# Fitting a helical minibinder to the glycine cleavage H protein

One exposed lysine distinguishes the bacterial glycine cleavage system H protein: it carries the lipoyl arm that ferries reaction intermediates between enzymes. The surface beside that lysine is the target here for a 76-residue minibinder with two main helices.

The target sequence: MNNTPDHLRYATSHEWALLNADGTVSVGITDHAQEALGDIVYLELPALNSRLERGQQAGIVESVKAASDIYAPISGTVIEVNDTLTEAPEGINSHPYDSWFYKLQPTDVKELDLLLDAAGYQASV

The starting binder: SRAELEALVQEHKRMARDFFIRVGEIRQELRELAAAGPSARNEGKAEEARGRARINKFHAGLHIEKVEELRERLAQ

Predicted complex (target, then binder):
Amino acid sequence: MNNTPDHLRYATSHEWALLNADGTVSVGITDHAQEALGDIVYLELPALNSRLERGQQAGIVESVKAASDIYAPISGTVIEVNDTLTEAPEGINSHPYDSWFYKLQPTDVKELDLLLDAAGYQASV
Amino acid sequence: SRAELEALVQEHKRMARDFFIRVGEIRQELRELAAAGPSARNEGKAEEARGRARINKFHAGLHIEKVEELRERLAQ
């Protein structure tokens, strides 16, 4: 059984989104996604200060089994990128919900309402 | 030994990552060429960069294949 925390929002493309207290949104991939990918060897993240539209390709994950695009779950401006994670991407396999990829300043925080809750995501996988 | 096989897995994973890092650098080069606007010169440079990216992806793939082979041996 994959861990699916109740406090997160989820895209059907397997990204999780966390609304932080300061109004920013942290983005990563789910436990289900990292398990399906296997060992992650390379992570490419969006550029700092770039603007993303909801559903736009934001990055790439390369694993021993597959390559997978990562999509922005909401629209926003990239205000932080987790460079430590890109240097040691295996952390995604060990602690997927602690391994945030990047943070957005949302264009419209209401876009989070378009994402799935934990129960909806569990039903979709 | 199992320890030796596991060490080889990690080495091939690192080598694949090095090639993917090169591909990421080439993607940045392609973004910069696109921002500079269209021209025959820039399209030529972009095609050369795409060729280099394909070669680096191919080499990364060889190391990934080796990882898969080693993991099958470890599973036995």

All structures are predicted, and every outcome is computed from them rather than measured. Each candidate carries one or more substitutions made in the current lead, the best design so far, and is compared with it.

## Candidate 1: F20M

The predicted affinity with F20M is compromised. In the binder's first helix, a rigid aromatic ring gives way to a flexible thioether chain. Neither this candidate nor the starting design can be placed reliably on the target, so the value of the ring's broad packing surface is only an inference. The starting design remains the current lead.

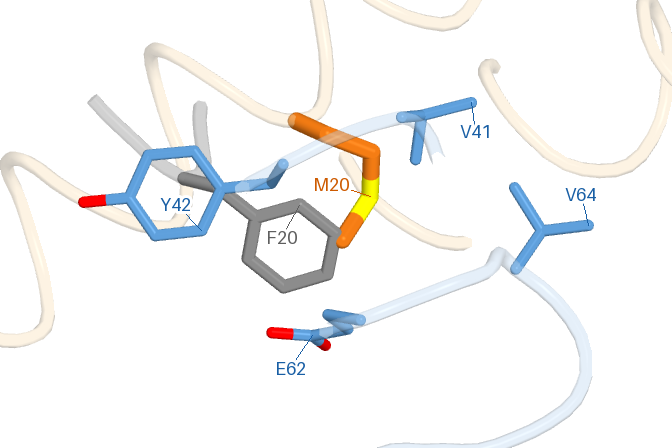
F20M, with the old side chain in gray, the new one in orange and target residues V41, Y42, E62 and V64 in blue. Throughout, dashed lines are the polar contacts of just the one model drawn; the description keeps to bonds found in a majority of the models.

## Candidate 2: R17L

The model suggests that R17L loosens binding relative to the current lead. Leucine makes this first-helix position shorter and wholly nonpolar, removing both a positive charge and the ability to donate side-chain hydrogen bonds. The binder's placement is uncertain before and after, so no particular contact accounts for the loss.

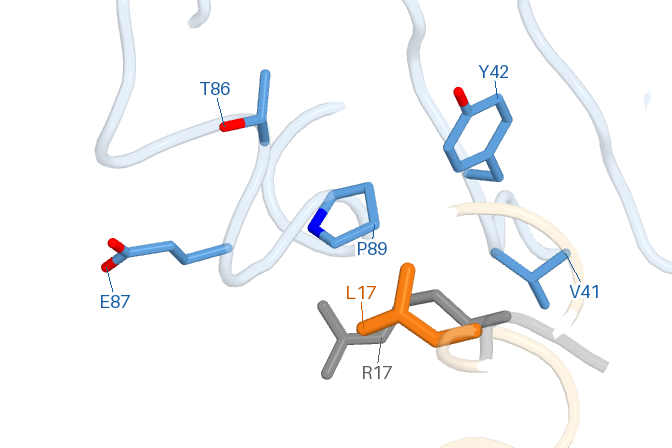
R17L, shown with target residues V41, Y42, T86, E87 and P89.

## Candidate 3: I64W

If the binder acquires I64W, the complex is expected to be less stable. A compact, branched side chain in the second helix becomes a bulky indole. Both are hydrophobic, which points to size or shape as the difficulty, although neither model is firm enough to locate a clash.

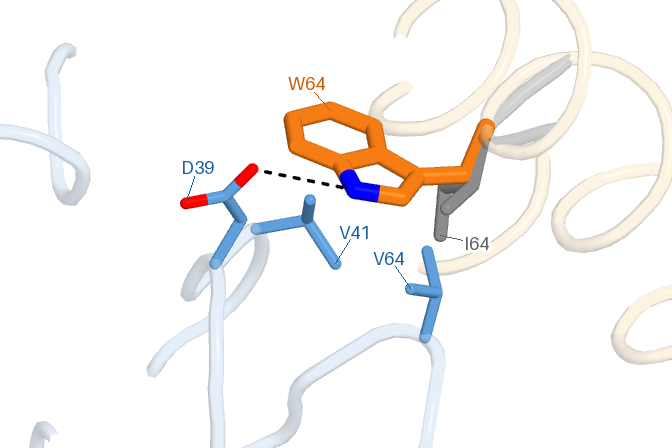
I64W, with the old binder laid onto the new pose beside target residues D39, V41 and V64.

## Candidate 4: R17V

When introduced into this binder, R17V is predicted to impair binding. Valine lacks the reach and charge of arginine, and its branching next to the backbone is generally unfavorable in a helix. Helix-friendly leucine also loses ground here, so reach or charge is the likelier explanation. The interface itself remains unresolved.

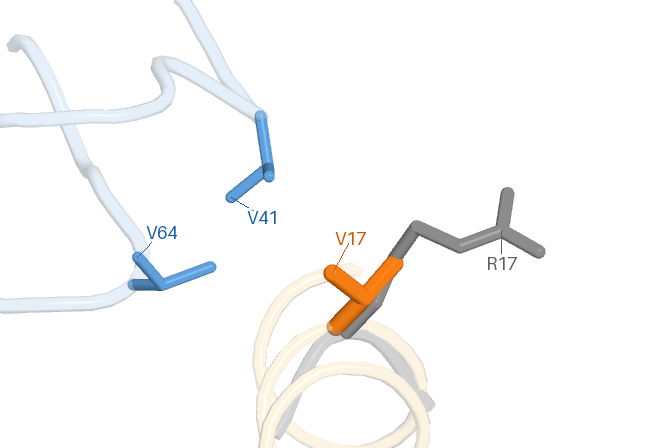
R17V, with the old binder laid onto the new pose beside target residues V41 and V64.

## Candidate 5: R27H+V67F

The computed verdict on R27H+V67F is reduced binding. The first helix trades a long cation for a shorter, mostly neutral ring, while the second gains aromatic bulk. With no dependable arrangement of the two chains, and with both substitutions made together, the loss cannot be assigned to either. Neither is kept.

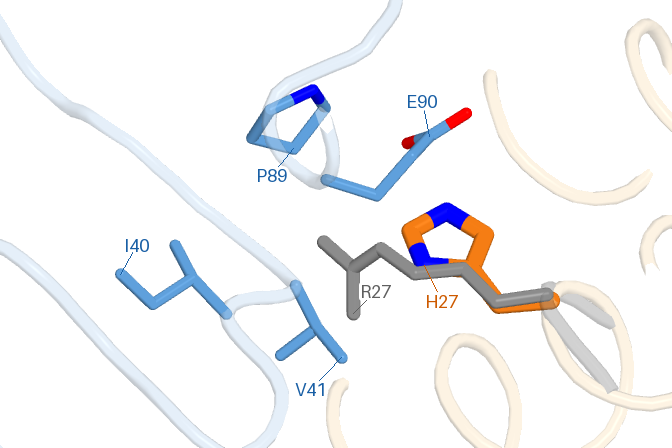
R27H, with the old binder laid onto the new pose beside target residues I40, V41, P89 and E90.

## Candidate 6: R17T

Predicted affinity falls with R17T. Threonine offers a hydroxyl group, but holds it close to the helix and carries no charge. The models again supply no trustworthy contacts. Taken with leucine and valine, the result suggests that neither a nonpolar side chain nor a small polar one replaces what the binder's R17 provides.

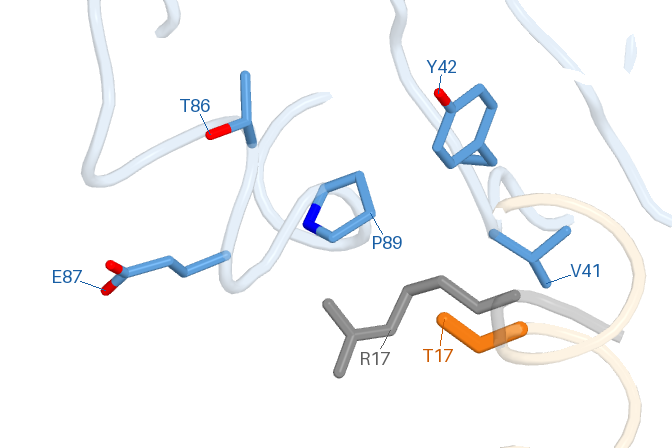
R17T, shown with target residues V41, Y42, T86, E87 and P89.

## Candidate 7: E25D

The model suggests that E25D leaves binding about where it is in the current lead. This first-helix substitution keeps the negative charge and shortens the side chain by one methylene. The binder still has no well-defined position on the target, so contacts offer no explanation. The starting design stays in place.

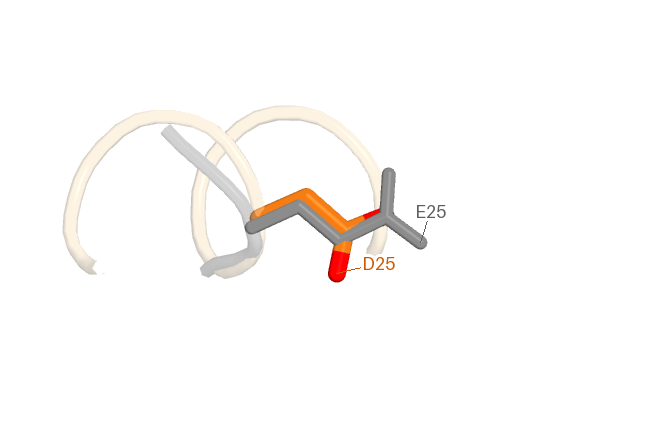
E25D, with no target residue close enough to be drawn.

## Candidate 8: I64L

With I64L in the binder, the complex is expected to be far more stable. The binder now takes up a credible position, in which its L64, on the second helix, rests against target V41 and V64.

Leucine and isoleucine are isomers, so the difference probably lies in shape. Leucine branches one carbon farther from the backbone, which may bring its methyl groups into better contact with the target's valines, and it also sits more comfortably in a helix. The earlier loss with tryptophan fits a site that needs a particular nonpolar shape. This candidate becomes the current lead.

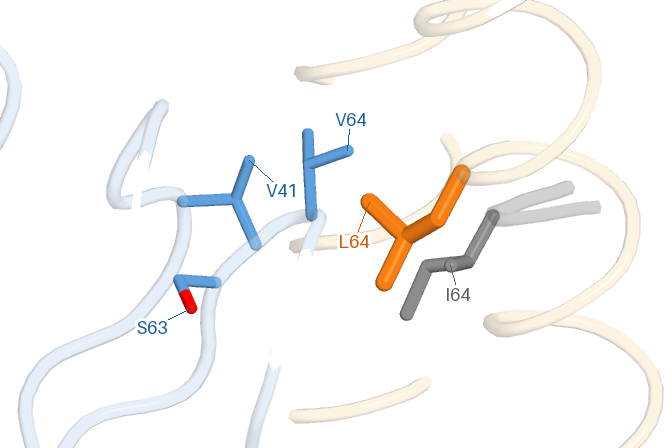
I64L, shown with target residues V41, S63 and V64.

## Candidate 9: R71Q

Introducing R71Q is predicted to improve binding. Near the end of the second helix, the binder's R71 forms a salt bridge with target D39, and Q71 replaces it with a hydrogen bond to the same residue.

An exposed salt bridge is not necessarily worth more than a neutral hydrogen bond, because charged groups are costly to take out of water. The binder's K13 also pairs with target D39 in the new design, so a second cation may be unnecessary. R71Q joins I64L in the current lead.

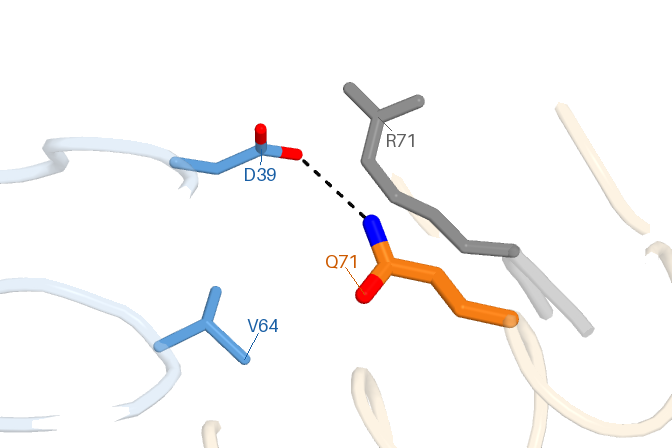
R71Q, shown with target residues D39 and V64.

## Candidate 10: R17N

The modelled verdict on R17N is reduced binding. In the current lead, the binder's R17 lies against target V41, whereas asparagine makes a hydrogen bond to that residue's backbone. The new bond apparently does not repay the loss of arginine's long packing surface or its charge. This agrees with the other shorter, neutral replacements, and arginine stays.

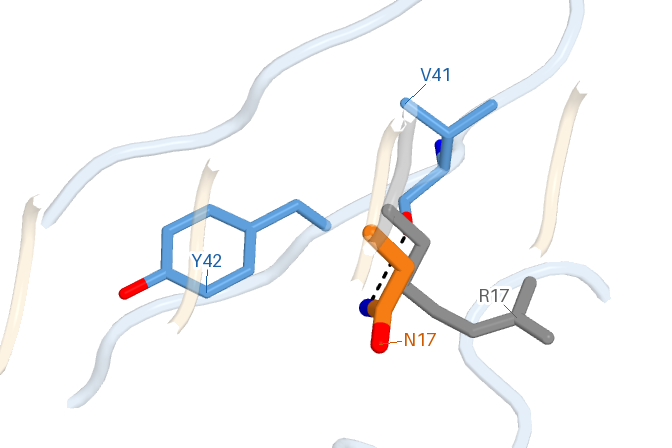
R17N, shown with target residues V41 and Y42.

## Candidate 11: F20H+E68H

Predicted affinity is severely compromised by F20H+E68H. Beforehand, the binder's F20 nestles among target V41, Y42 and E62, and its E68, on the second helix, touches target V64. Afterwards the binder can no longer be placed with confidence.

Histidine is smaller and more polar than phenylalanine, and plausibly covers the valine and tyrosine less well. That reading agrees with F20M, but the substitution at position 68 may share the responsibility.

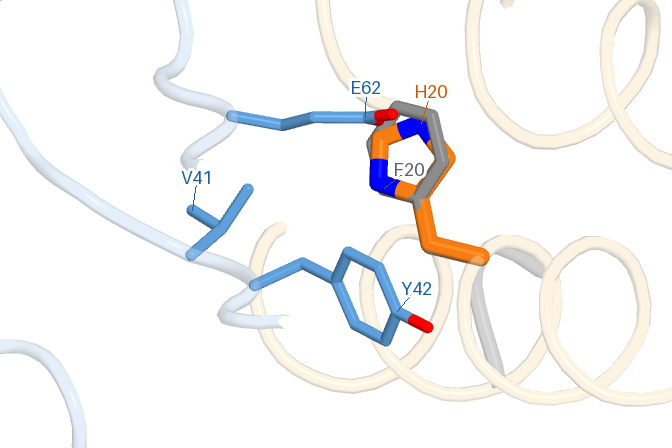
F20H, shown with target residues V41, Y42 and E62.

## Candidate 12: K13F+R27Y

The model suggests that K13F+R27Y greatly loosens binding. In the current lead, the binder's K13 lies along target D39 and V41 and forms a salt bridge with the aspartate. Farther along the first helix, its R27 meets target E44 and I60 and forms a salt bridge with the glutamate.

Aromatic rings can supply packing surface but cannot supply either ion pair, and the complex loses its defined arrangement. The missing charges are a likely cause, though their separate contributions are unknown.

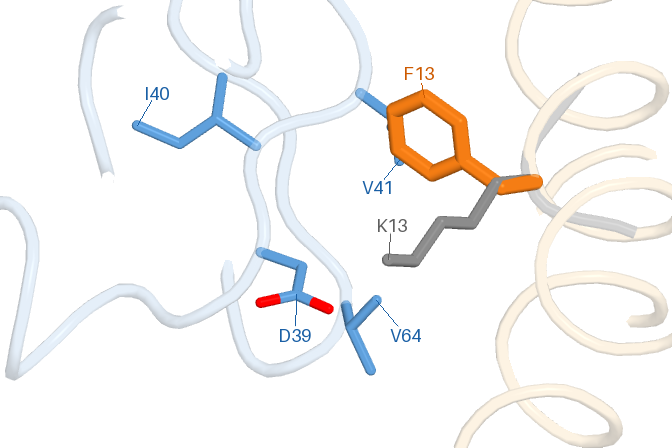
K13F, with the variant laid onto the earlier design's pose beside target residues D39, I40, V41 and V64.

## Candidate 13: K13A+Q71L

Should the binder acquire K13A+Q71L, the complex is expected to be much less stable. Target D39 loses both its salt bridge with binder K13 and its hydrogen bond with binder Q71, and no reliable binding mode remains.

Neither new side chain can satisfy a carboxylate, and alanine is probably too short to reproduce lysine's packing against target V41. The result suggests that this acidic spot needs polar partners, without showing which matters more.

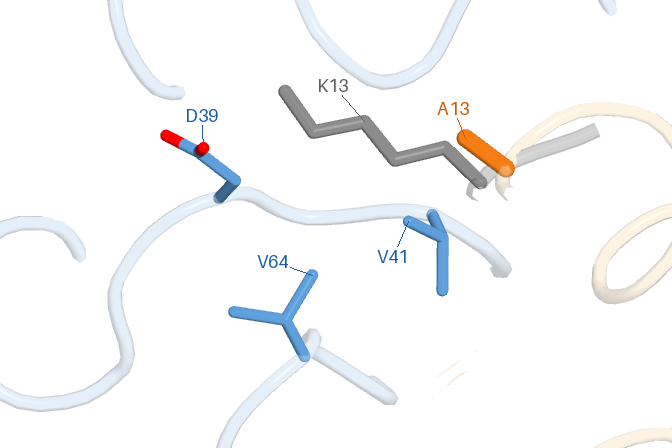
K13A, shown with target residues D39, V41 and V64.

## Candidate 14: L64W

When introduced into the current lead, L64W is predicted to impair binding severely. Leucine's fit against target V41 and V64 gives way to a complex of uncertain geometry. Tryptophan has now lost to both isoleucine and leucine at this binder position. The simplest inference is that the indole is too large to let the helix settle against the valines.

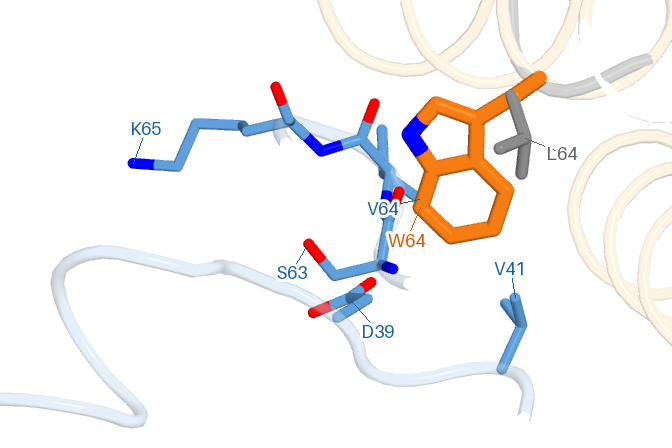
L64W, with the variant laid onto the earlier design's pose beside target residues D39, V41, S63, V64 and K65.

## Candidate 15: E68Y

The computed verdict on E68Y is essentially unchanged binding. Glutamate and tyrosine at this second-helix position both lean on target V64, in the loop that also bears the distinctive lysine, K65. Removing the charge and adding a ring brings no net gain, which suggests more tolerance for bulk here than at binder position 64. The substitution is not carried forward.

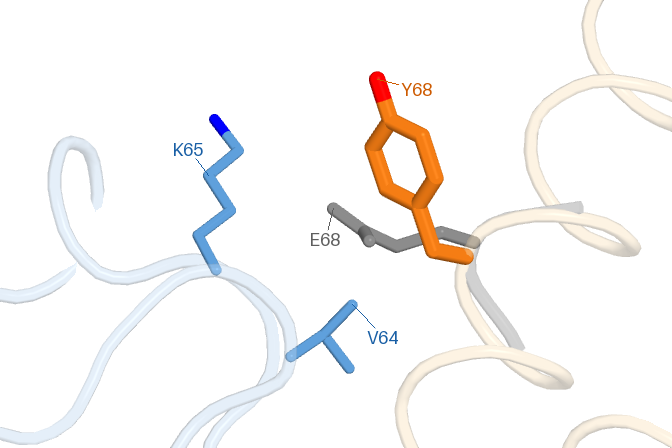
E68Y, shown with target residues V64 and K65.

## Candidate 16: V67I+E68L

Predicted affinity improves with V67I+E68L. Both binder positions contact target V64 before and after, so any gain in packing involves the same partner. Isoleucine adds a carbon at position 67, and leucine replaces a charged side chain with a hydrocarbon at position 68.

Together with the binder's L64, they plausibly form a more continuous nonpolar cradle for the target's valine. Neither substitution is tested alone, so the credit belongs to the pair, and both enter the current lead.

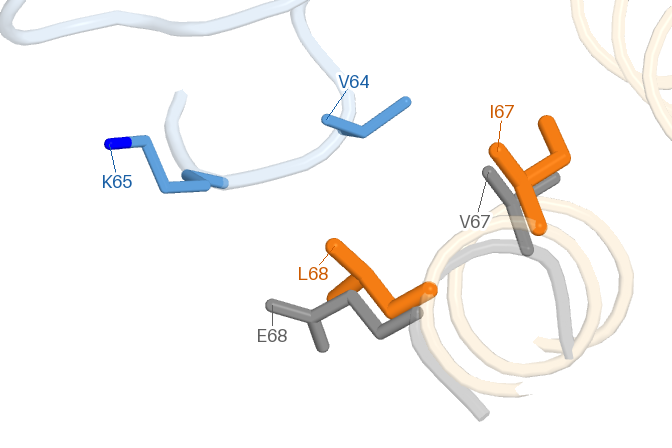
V67I+E68L, shown with target residues V64 and K65.

## Candidate 17: R27N

The modelled complex suggests that R27N greatly loosens binding. The binder's R27 forms a salt bridge with target E44 and lies against both that residue and target I60. Asparagine still makes a hydrogen bond to the glutamate, but the ion pair and the packing are gone.

A similar exchange of arginine for an amide helps at binder position 71. Here the length and charge of arginine appear to be needed, and it is retained.

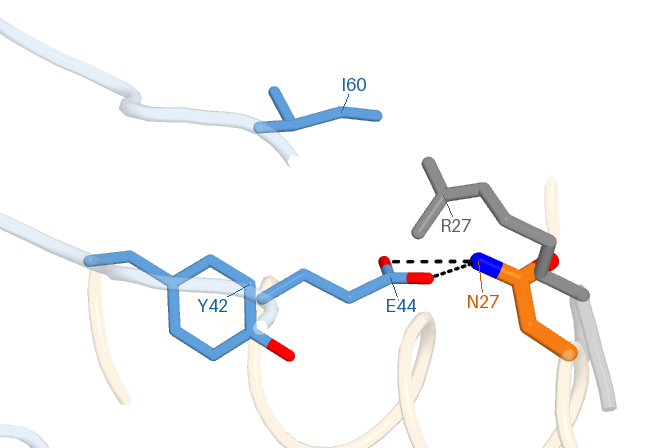
R27N, shown with target residues Y42, E44 and I60.

## The resulting design

The best design overall is candidate 16, which carries I64L+V67I+E68L+R71Q. Its interface is modelled with confidence, and its predicted binding is far better than that of the start.

Its sequence: SRAELEALVQEHKRMARDFFIRVGEIRQELRELAAAGPSARNEGKAEEARGRARINKFHAGLHLEKILELQERLAQ

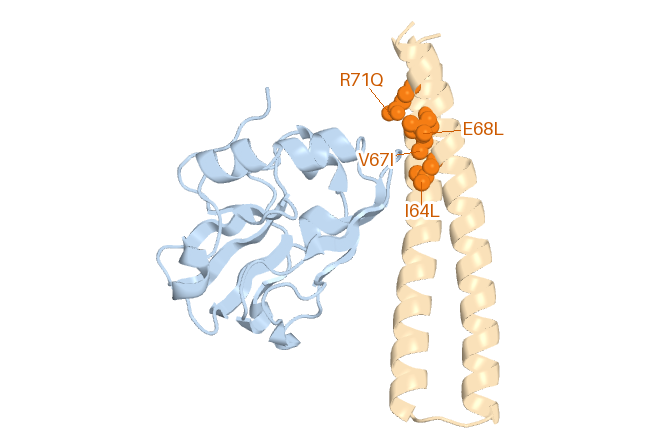
The whole final complex, with the target in pale blue, the binder in pale orange and the side chains that differ from the start as orange spheres.

## What this target wants from a binder

The predictions favor close nonpolar packing over target V41, Y42 and V64. From the binder's first helix, F20 covers target V41, Y42 and E62, while binder I21, which is never varied, also touches the tyrosine. From the second helix, leucine at position 64 spans the target's valines and gives the clearest gain of any single substitution. Medium-sized aliphatic side chains at binder positions 67 and 68 are favored as a pair.

Around this patch, the predictions favor polar partners for the target's acids: a long cation at binder position 27 for target E44, and lysine at 13 with neutral glutamine at 71 for target D39. Arginine is preferred at binder position 17, although its modelled partners vary. It touches target V41 in an earlier lead, but in the final complex it makes a hydrogen bond to the backbone of target T86 and rests against target E87.

The predictions disfavor tryptophan or isoleucine at binder position 64, methionine at 20, and the shorter, neutral side chains tried at 17 and 27. They also disfavor the paired substitutions that remove the binder's F20 or strip the target's acids of their charged partners. Overall, they favor hydrophobic side chains of the fitting shape at the center, with long, positively charged ones kept at the rim.